Scientist: The starting design is a 64-residue minibinder against a NADAR domain-containing protein from Novispirillaceae.

The target sequence is: MSAGAEAGAAPAVIDDFAGDYFWLSNFFPSPVEMDGALYITMENAFQAAKTLDPAARTAFETCGPDEAKMRGMAVTLRPDWEDVKVPVMEALLREKFAIPALARRLKATGTAEIVNRNVFGDTFWGITKGQGRNELGKALMRVRAGV

The starting binder is: MTYEEFEKKFSKYGLRELIAMAKQGDEEAKATIRFFLDIQEELPDFLPKFSKSFLEELRKAADL

This is the structural model for those sequences.
Amino acid sequence: MSAGAEAGAAPAVIDDFAGDYFWLSNFFPSPVEMDGALYITMENAFQAAKTLDPAARTAFETCGPDEAKMRGMAVTLRPDWEDVKVPVMEALLREKFAIPALARRLKATGTAEIVNRNVFGDTFWGITKGQGRNELGKALMRVRAGV
Amino acid sequence: MTYEEFEKKFSKYGLRELIAMAKQGDEEAKATIRFFLDIQEELPDFLPKFSKSFLEELRKAADL
């Protein structure tokens, strides 16, 4: 029997949510349901969650996630946003990764560190220039533990 | 189309604008809608979340 090369293992660090890892991105077209409405990406749902006004949320349902991000910067924030933004993000991630095919992909990353690297200066959800809390990466790794 | 090409177009426009562009003959918009549908078919738990009429609108816009 010829030596069967093991398919490449996940790298020790996944820090680019493009190409083969685009499905880790909140911009991936994995629709999520939130409060009776369907959003075409997690980013759309997350940005909509910043407001409690159902009429304002409709603008986030099917727009591009870049537009959702811009619109989310302009909403009147719900008064508890700073308290709920991490639980909201994690709940959306758990819905996305309850989809069996996505759960299998996430499980296959093993123990790789997942880093939301960005060039936009987001130091809460990600890492920019080696600095940040990487709260999105941490939430992804918490969700991975349950798949 | 690559995931990178899809991401750029989809992120900027979303589905409603892509449908409008595709109806005007934009071939990249049609390809982007097809790529979106291919992703949903790979993950079929997503398809029942969409109304049948909206899925038909997407398919028609993409010449499917």

How does it sit?

Colleague: Every structure and outcome here is computed, and none is measured. In the binder's first helix, Y3, F6 and E7 gather around target F22, while F10 nestles among target P29, I40, T41 and P65. Binder S11 and L15 form backbone hydrogen bonds with target D66 and T62, respectively. In the third helix, F36, I39 and Q40 meet target P29, and E42 forms a salt bridge with target R105. Binder L43, F46, K49 and F50 then cover a largely nonpolar surface that includes target F28, P31, L38, I99 and L102.

Scientist: I'll call the best design so far the template. As a first step, is K49Y neutral as far as binding goes?

Colleague: No, it's predicted to be detrimental. In the binder's fourth helix, K49 rests against target L38. Tyrosine keeps that contact and adds target P31, so the contacts alone don't explain the loss. Lysine's charge or flexibility may matter, and it stays.

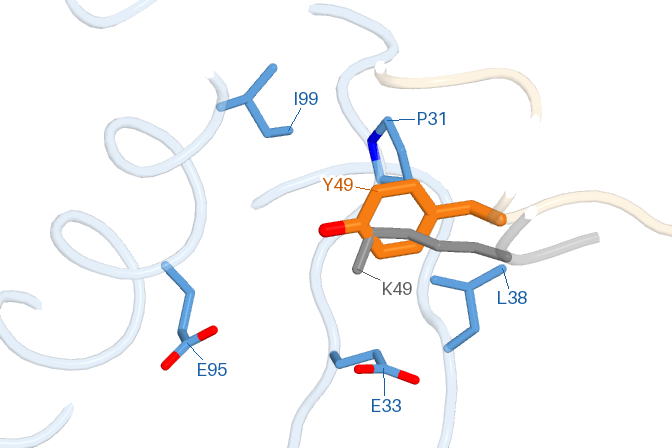
K49Y near target P31 and L38, with the old side chain gray, the new one orange and target residues blue. Each close-up shows one of several predicted models, with close polar atoms joined by dashes; the discussion ignores those that don't recur across predictions.

Scientist: Estimate whether L43F improves, impairs or maintains binding.

Colleague: It likely improves it, by the prediction, and enters the template. Leucine, in the loop after the third helix, touches target F28, A101 and L102. Phenylalanine keeps these and reaches target R105, while binder F46 gains contact with target L102. The larger ring probably fills this mostly hydrophobic patch more completely.

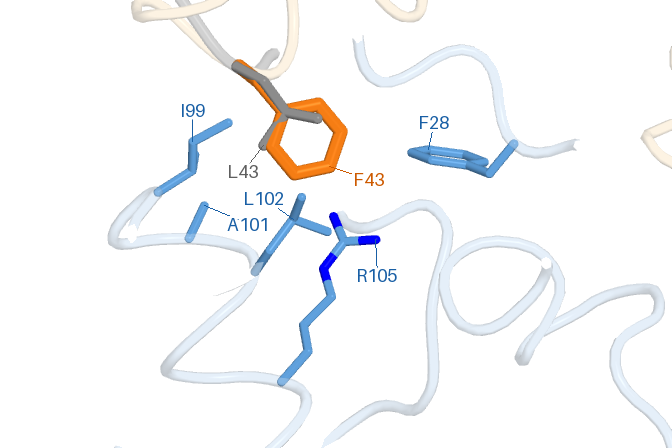
L43F among target F28, A101, L102 and R105.

Scientist: Do F10M and S11L together compromise recognition of the target?

Colleague: Yes, predicted recognition is severely compromised. In the template's first helix, F10 lies among target P29, I40, T41 and P65, and S11 sits against target F27, P65 and D66. The variant can't be placed reliably, so its contacts are unknown. Methionine may fit less well than the ring, or leucine may crowd the closely approaching backbones. Neither is kept.

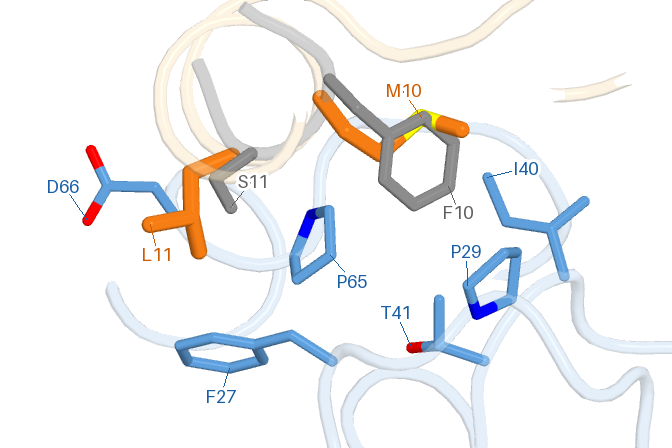
F10M and S11L with target F27, P29, I40, T41, P65 and D66.

Scientist: Tell me plainly whether E42D helps or harms binding.

Colleague: It harms predicted binding, so E42 stays. Glutamate reaches from the third helix to target R105, whereas aspartate finds no lasting partner. The charge is the same, which suggests that a side chain one carbon shorter can't span the salt bridge.

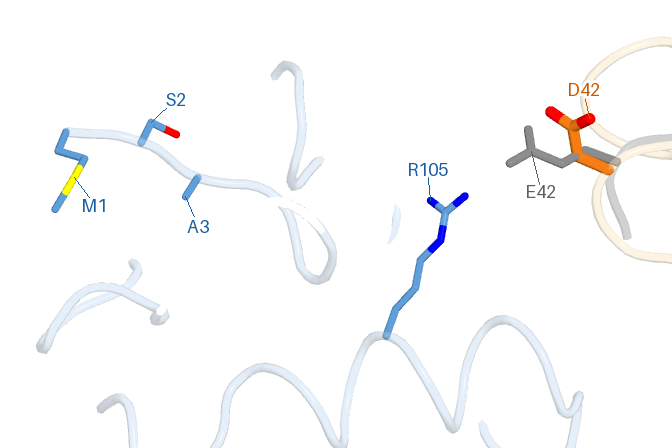
E42D with target R105, M1, S2 and A3.

Scientist: Will the target be bound less tightly after F46D?

Colleague: Yes, much less tightly in the model, and the mutation is dropped. From the fourth helix, F46 covers target F28, S30, P31, I99 and L102. Aspartate touches only target P100, and its neighbours rearrange. Binder F43 trades target R105 for I99, binder L47 meets target S30 and P31, and binder K49 leaves target P31 and L38. A negative charge is probably costly to bury against this surface.

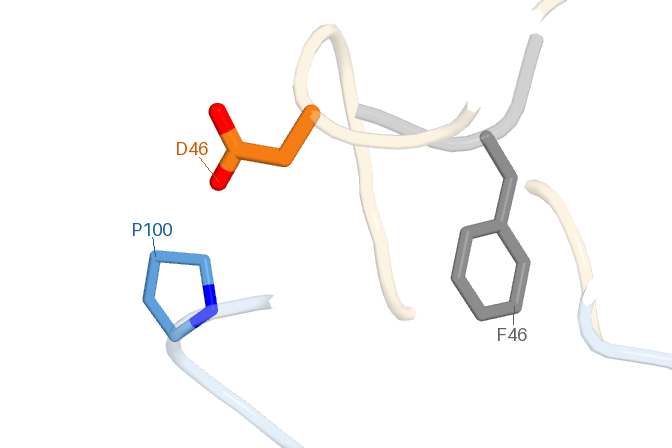
F46D near target P100, with the old binder laid onto the new pose.

Scientist: Could K12Y boost the binder's grip on the target?

Colleague: No, binding is expected to stay about level. Lysine and tyrosine alike only graze target D66 from the first helix, so the ring seems to have little to engage. The template keeps K12.

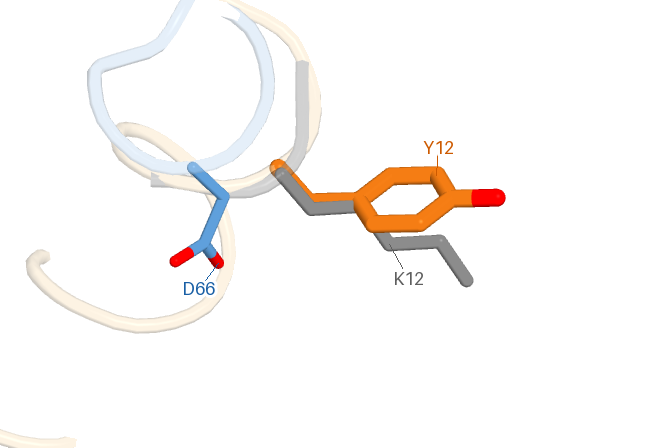
K12Y beside target D66.

Scientist: Is F43W with K49H a neutral change?

Colleague: No, it's computed to be detrimental, and neither mutation carries forward. Tryptophan retains the partners of binder F43 and adds target W23. Binder K49 touches target P31 and L38 in this template, while histidine keeps only P31. The indole may be too bulky, or losing lysine may hurt, as K49Y suggests. This step can't separate the two.

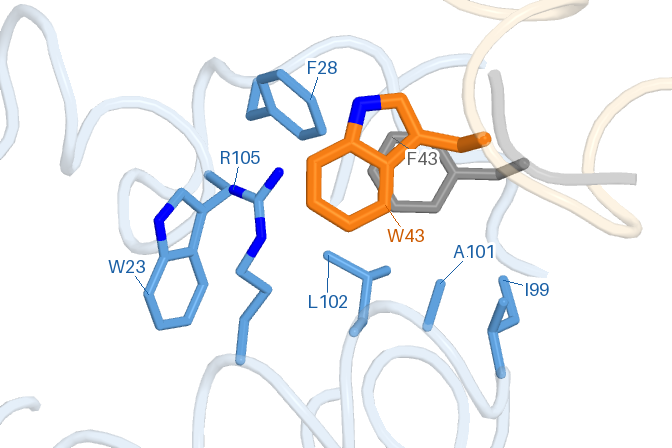
F43W among target W23, F28, A101, L102 and R105.

Scientist: What's your estimate for E42D with F46V: is binding improved, impaired or maintained?

Colleague: Greatly impaired, the prediction says, so the template stands. Aspartate gives up the salt bridge to target R105 and lies against target A3. Valine still meets target P31 and I99 but loses F28, S30 and L102. Since E42D alone costs less, valine probably adds to the damage by shrinking the contact with nothing in return.

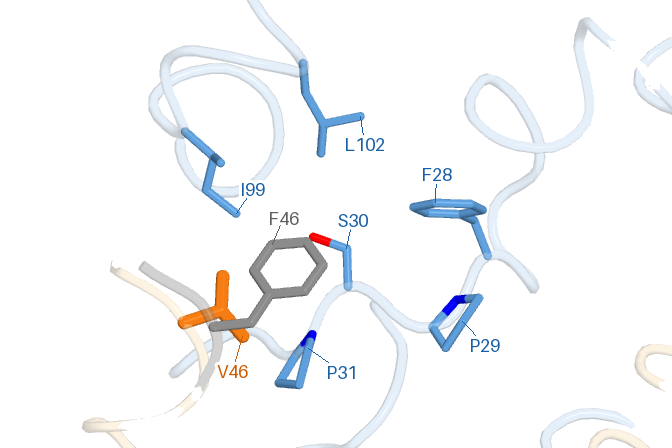
F46V with target F28, S30, P31, I99 and L102.

Scientist: Does Y3D compromise recognition?

Colleague: No, modelled recognition is essentially unaffected. Tyrosine, near the start of the first helix, leans on target F22, while aspartate only brushes target S2 and G19. The ring seems dispensable, perhaps because binder F6 and E7 also meet target F22. With no gain, the template is unchanged.

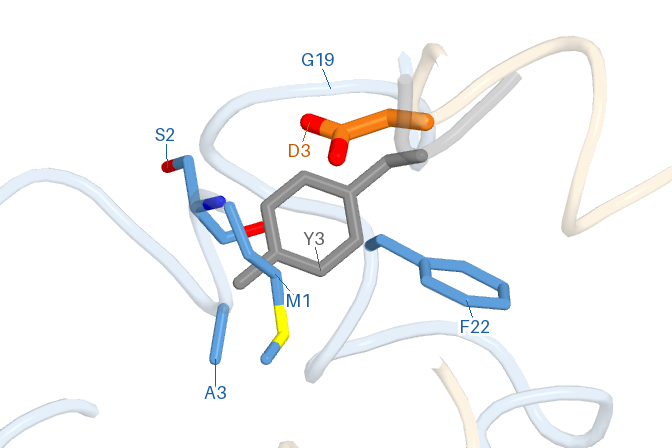
Y3D near target S2, G19 and F22.

Scientist: Plainly, does F10E with E42Y help or harm?

Colleague: It harms predicted binding badly and is discarded. No dependable bound arrangement emerges. One mutation puts a charge where binder F10 meets target P29, I40, T41 and P65, and the other removes the acid paired with target R105. Either could be costly, and their shares are unknown.

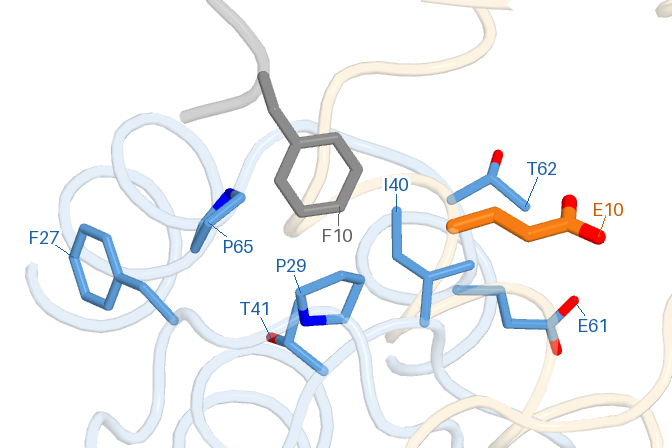
F10E with target P29, I40, T41 and P65, the variant laid onto the earlier design's pose.

Scientist: Will the target be held less tightly after Y13D?

Colleague: Yes, far less tightly by prediction, so Y13 stays. This first-helix tyrosine only skims target G64, yet the variant has no clear placement on the target. So slight a contact doesn't explain the result. Aspartate might destabilize the binder's helix or be repelled by nearby target E67, but that is conjecture.

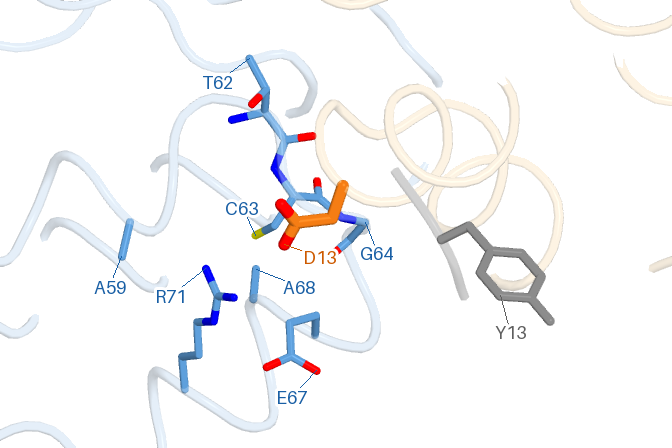
Y13D near target G64 and E67, the variant laid onto the earlier design's pose.

Scientist: Could Y3E with S11A boost binding?

Colleague: Yes, the pair boosts predicted binding, and both join the template. Glutamate preserves the contact with target F22 and adds a hydrogen bond to the backbone of target G19. Alanine, like serine, sits against target F27, P65 and D66, and the hydrogen bond with D66 survives because it uses backbone atoms. The gain could come from the new bond, from alanine's small, nonpolar, helix-favoring side chain, or from both.

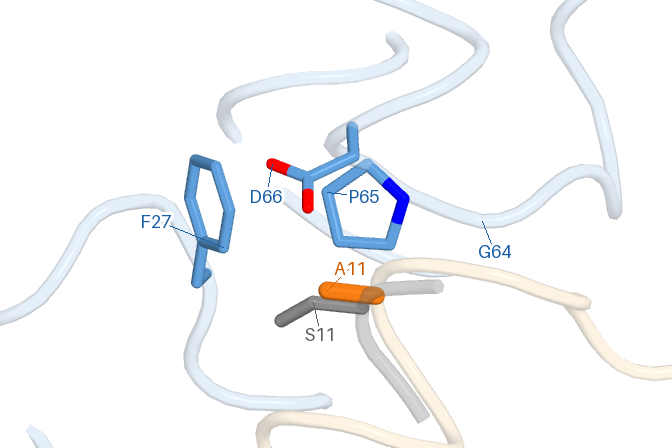
S11A against target F27, P65 and D66.

Scientist: Is I39V neutral for binding?

Colleague: Yes, about neutral in the model. Both side chains reach target F28 and P29 from the third helix, so isoleucine's extra carbon appears to add little. The template retains I39.

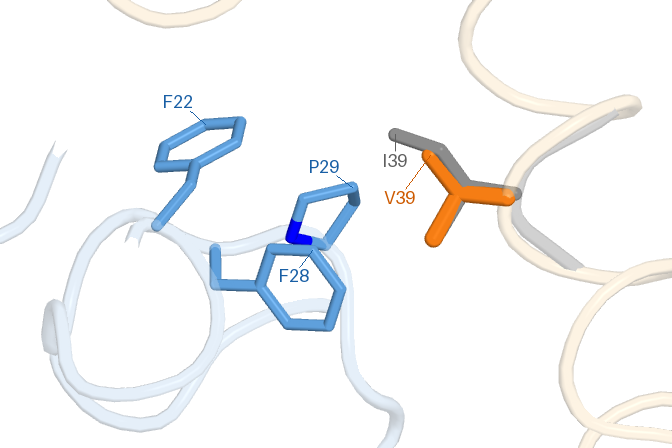
I39V with target F22, F28 and P29.

Scientist: Estimate which way binding goes with F50V.

Colleague: It's predicted to fall sharply, so F50 stays. From the loop after the fourth helix, the ring lies across target P31 and L38. Valine loses P31 and scarcely reaches L38, and far away binder E7 loses contact with target F22. The large side chain may anchor this end and help seat the whole binder.

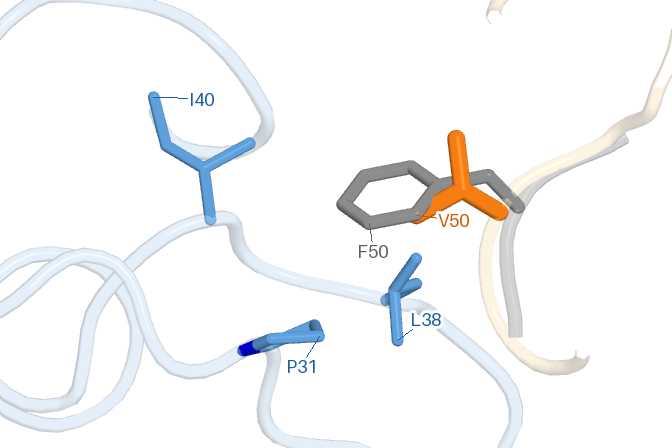
F50V near target P31, L38 and I40.

Scientist: Does F46N compromise recognition of the target?

Colleague: No, predicted recognition improves, and this becomes the template. Asparagine gives up the ring's contacts with target F28 and L102, keeps P31 and I99, and hydrogen-bonds to target S30. Binder D45 now meets target P100, and binder K49 gains a hydrogen bond to the backbone of target P31 and a salt bridge with target E95. These polar links plausibly outweigh the lost packing. Asparagine is close to aspartate in size but uncharged, and unlike valine its side chain can hydrogen-bond, which may explain the different outcomes.

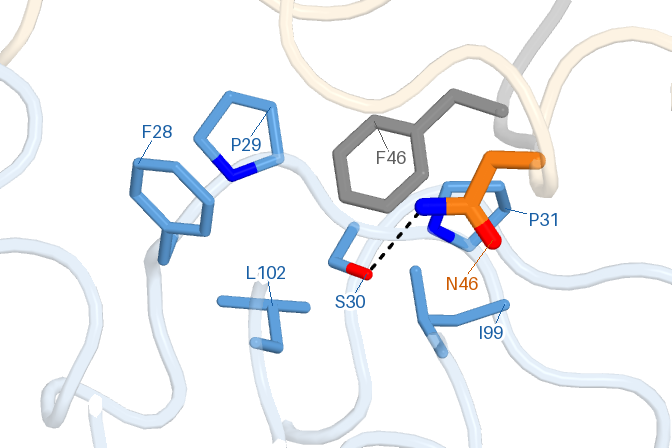
F46N with target S30, P31, I99 and L102.

Scientist: Tell me plainly whether F10L with I39Q helps or harms.

Colleague: It harms computed binding greatly, and neither is kept. Leucine holds target P29 but loses I40, T41 and P65. Glutamine also holds target P29 but loses F28. Binder E3 and F6 come away from target F22, and E3 loses its bond to target G19. Leucine may be too small to seat the first helix, though a polar residue at binder position 39 could contribute too.

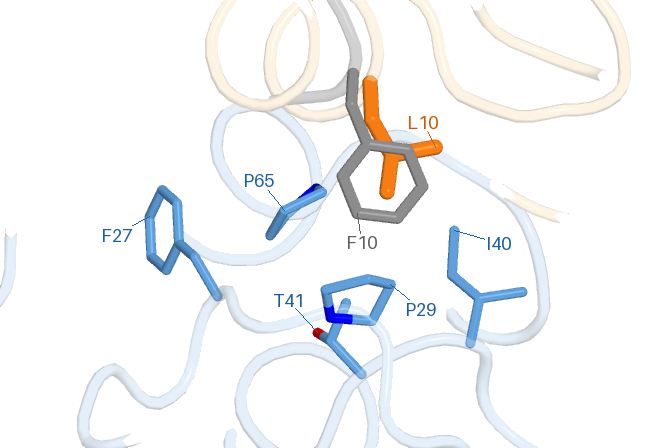
F10L with target P29, I40, T41 and P65.

Scientist: Which design comes out best overall?

Colleague: The one carrying Y3E, S11A, L43F and F46N. Its predicted binding is far better than the starting design's, and its interface is modelled with confidence.

Its sequence is: MTEEEFEKKFAKYGLRELIAMAKQGDEEAKATIRFFLDIQEEFPDNLPKFSKSFLEELRKAADL

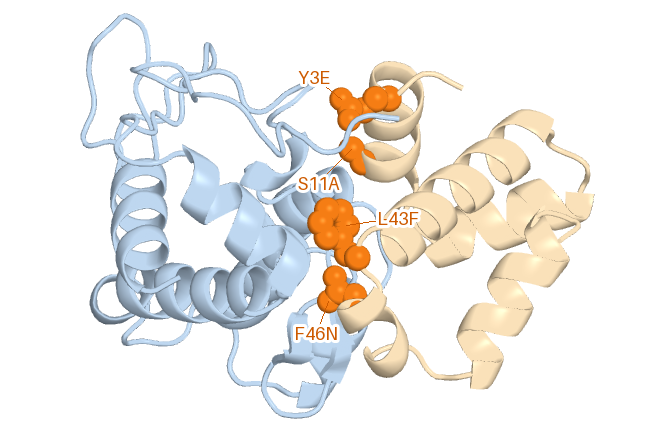
The whole final complex, with the target pale blue, the binder pale orange and side chains that differ from the start as orange spheres.

Scientist: So what does this target want from a binder?

Colleague: The predictions favor phenylalanine anchors at binder position 10, among target P29, I40, T41 and P65, at 43, against target F28, A101, L102 and R105, and at 50, across target P31 and L38. The case for F10 rests only on paired mutations.

Around these, they favor polar side chains of the right reach: binder E42 for target R105, a neutral amide at binder 46 for target S30, and binder K49 for target E95 and the P31 backbone. Glutamate at binder 3 and a small alanine at 11 are favored as a pair. The binder tolerates tyrosine at 12 and valine at 39.

They argue against aspartate at binder 13 or 46, shortening E42 or F50, and putting a ring in place of K49. Less certainly, since each comes with a second mutation, they disfavor leucine at binder 11, glutamine at 39, tryptophan at 43 and valine at 46.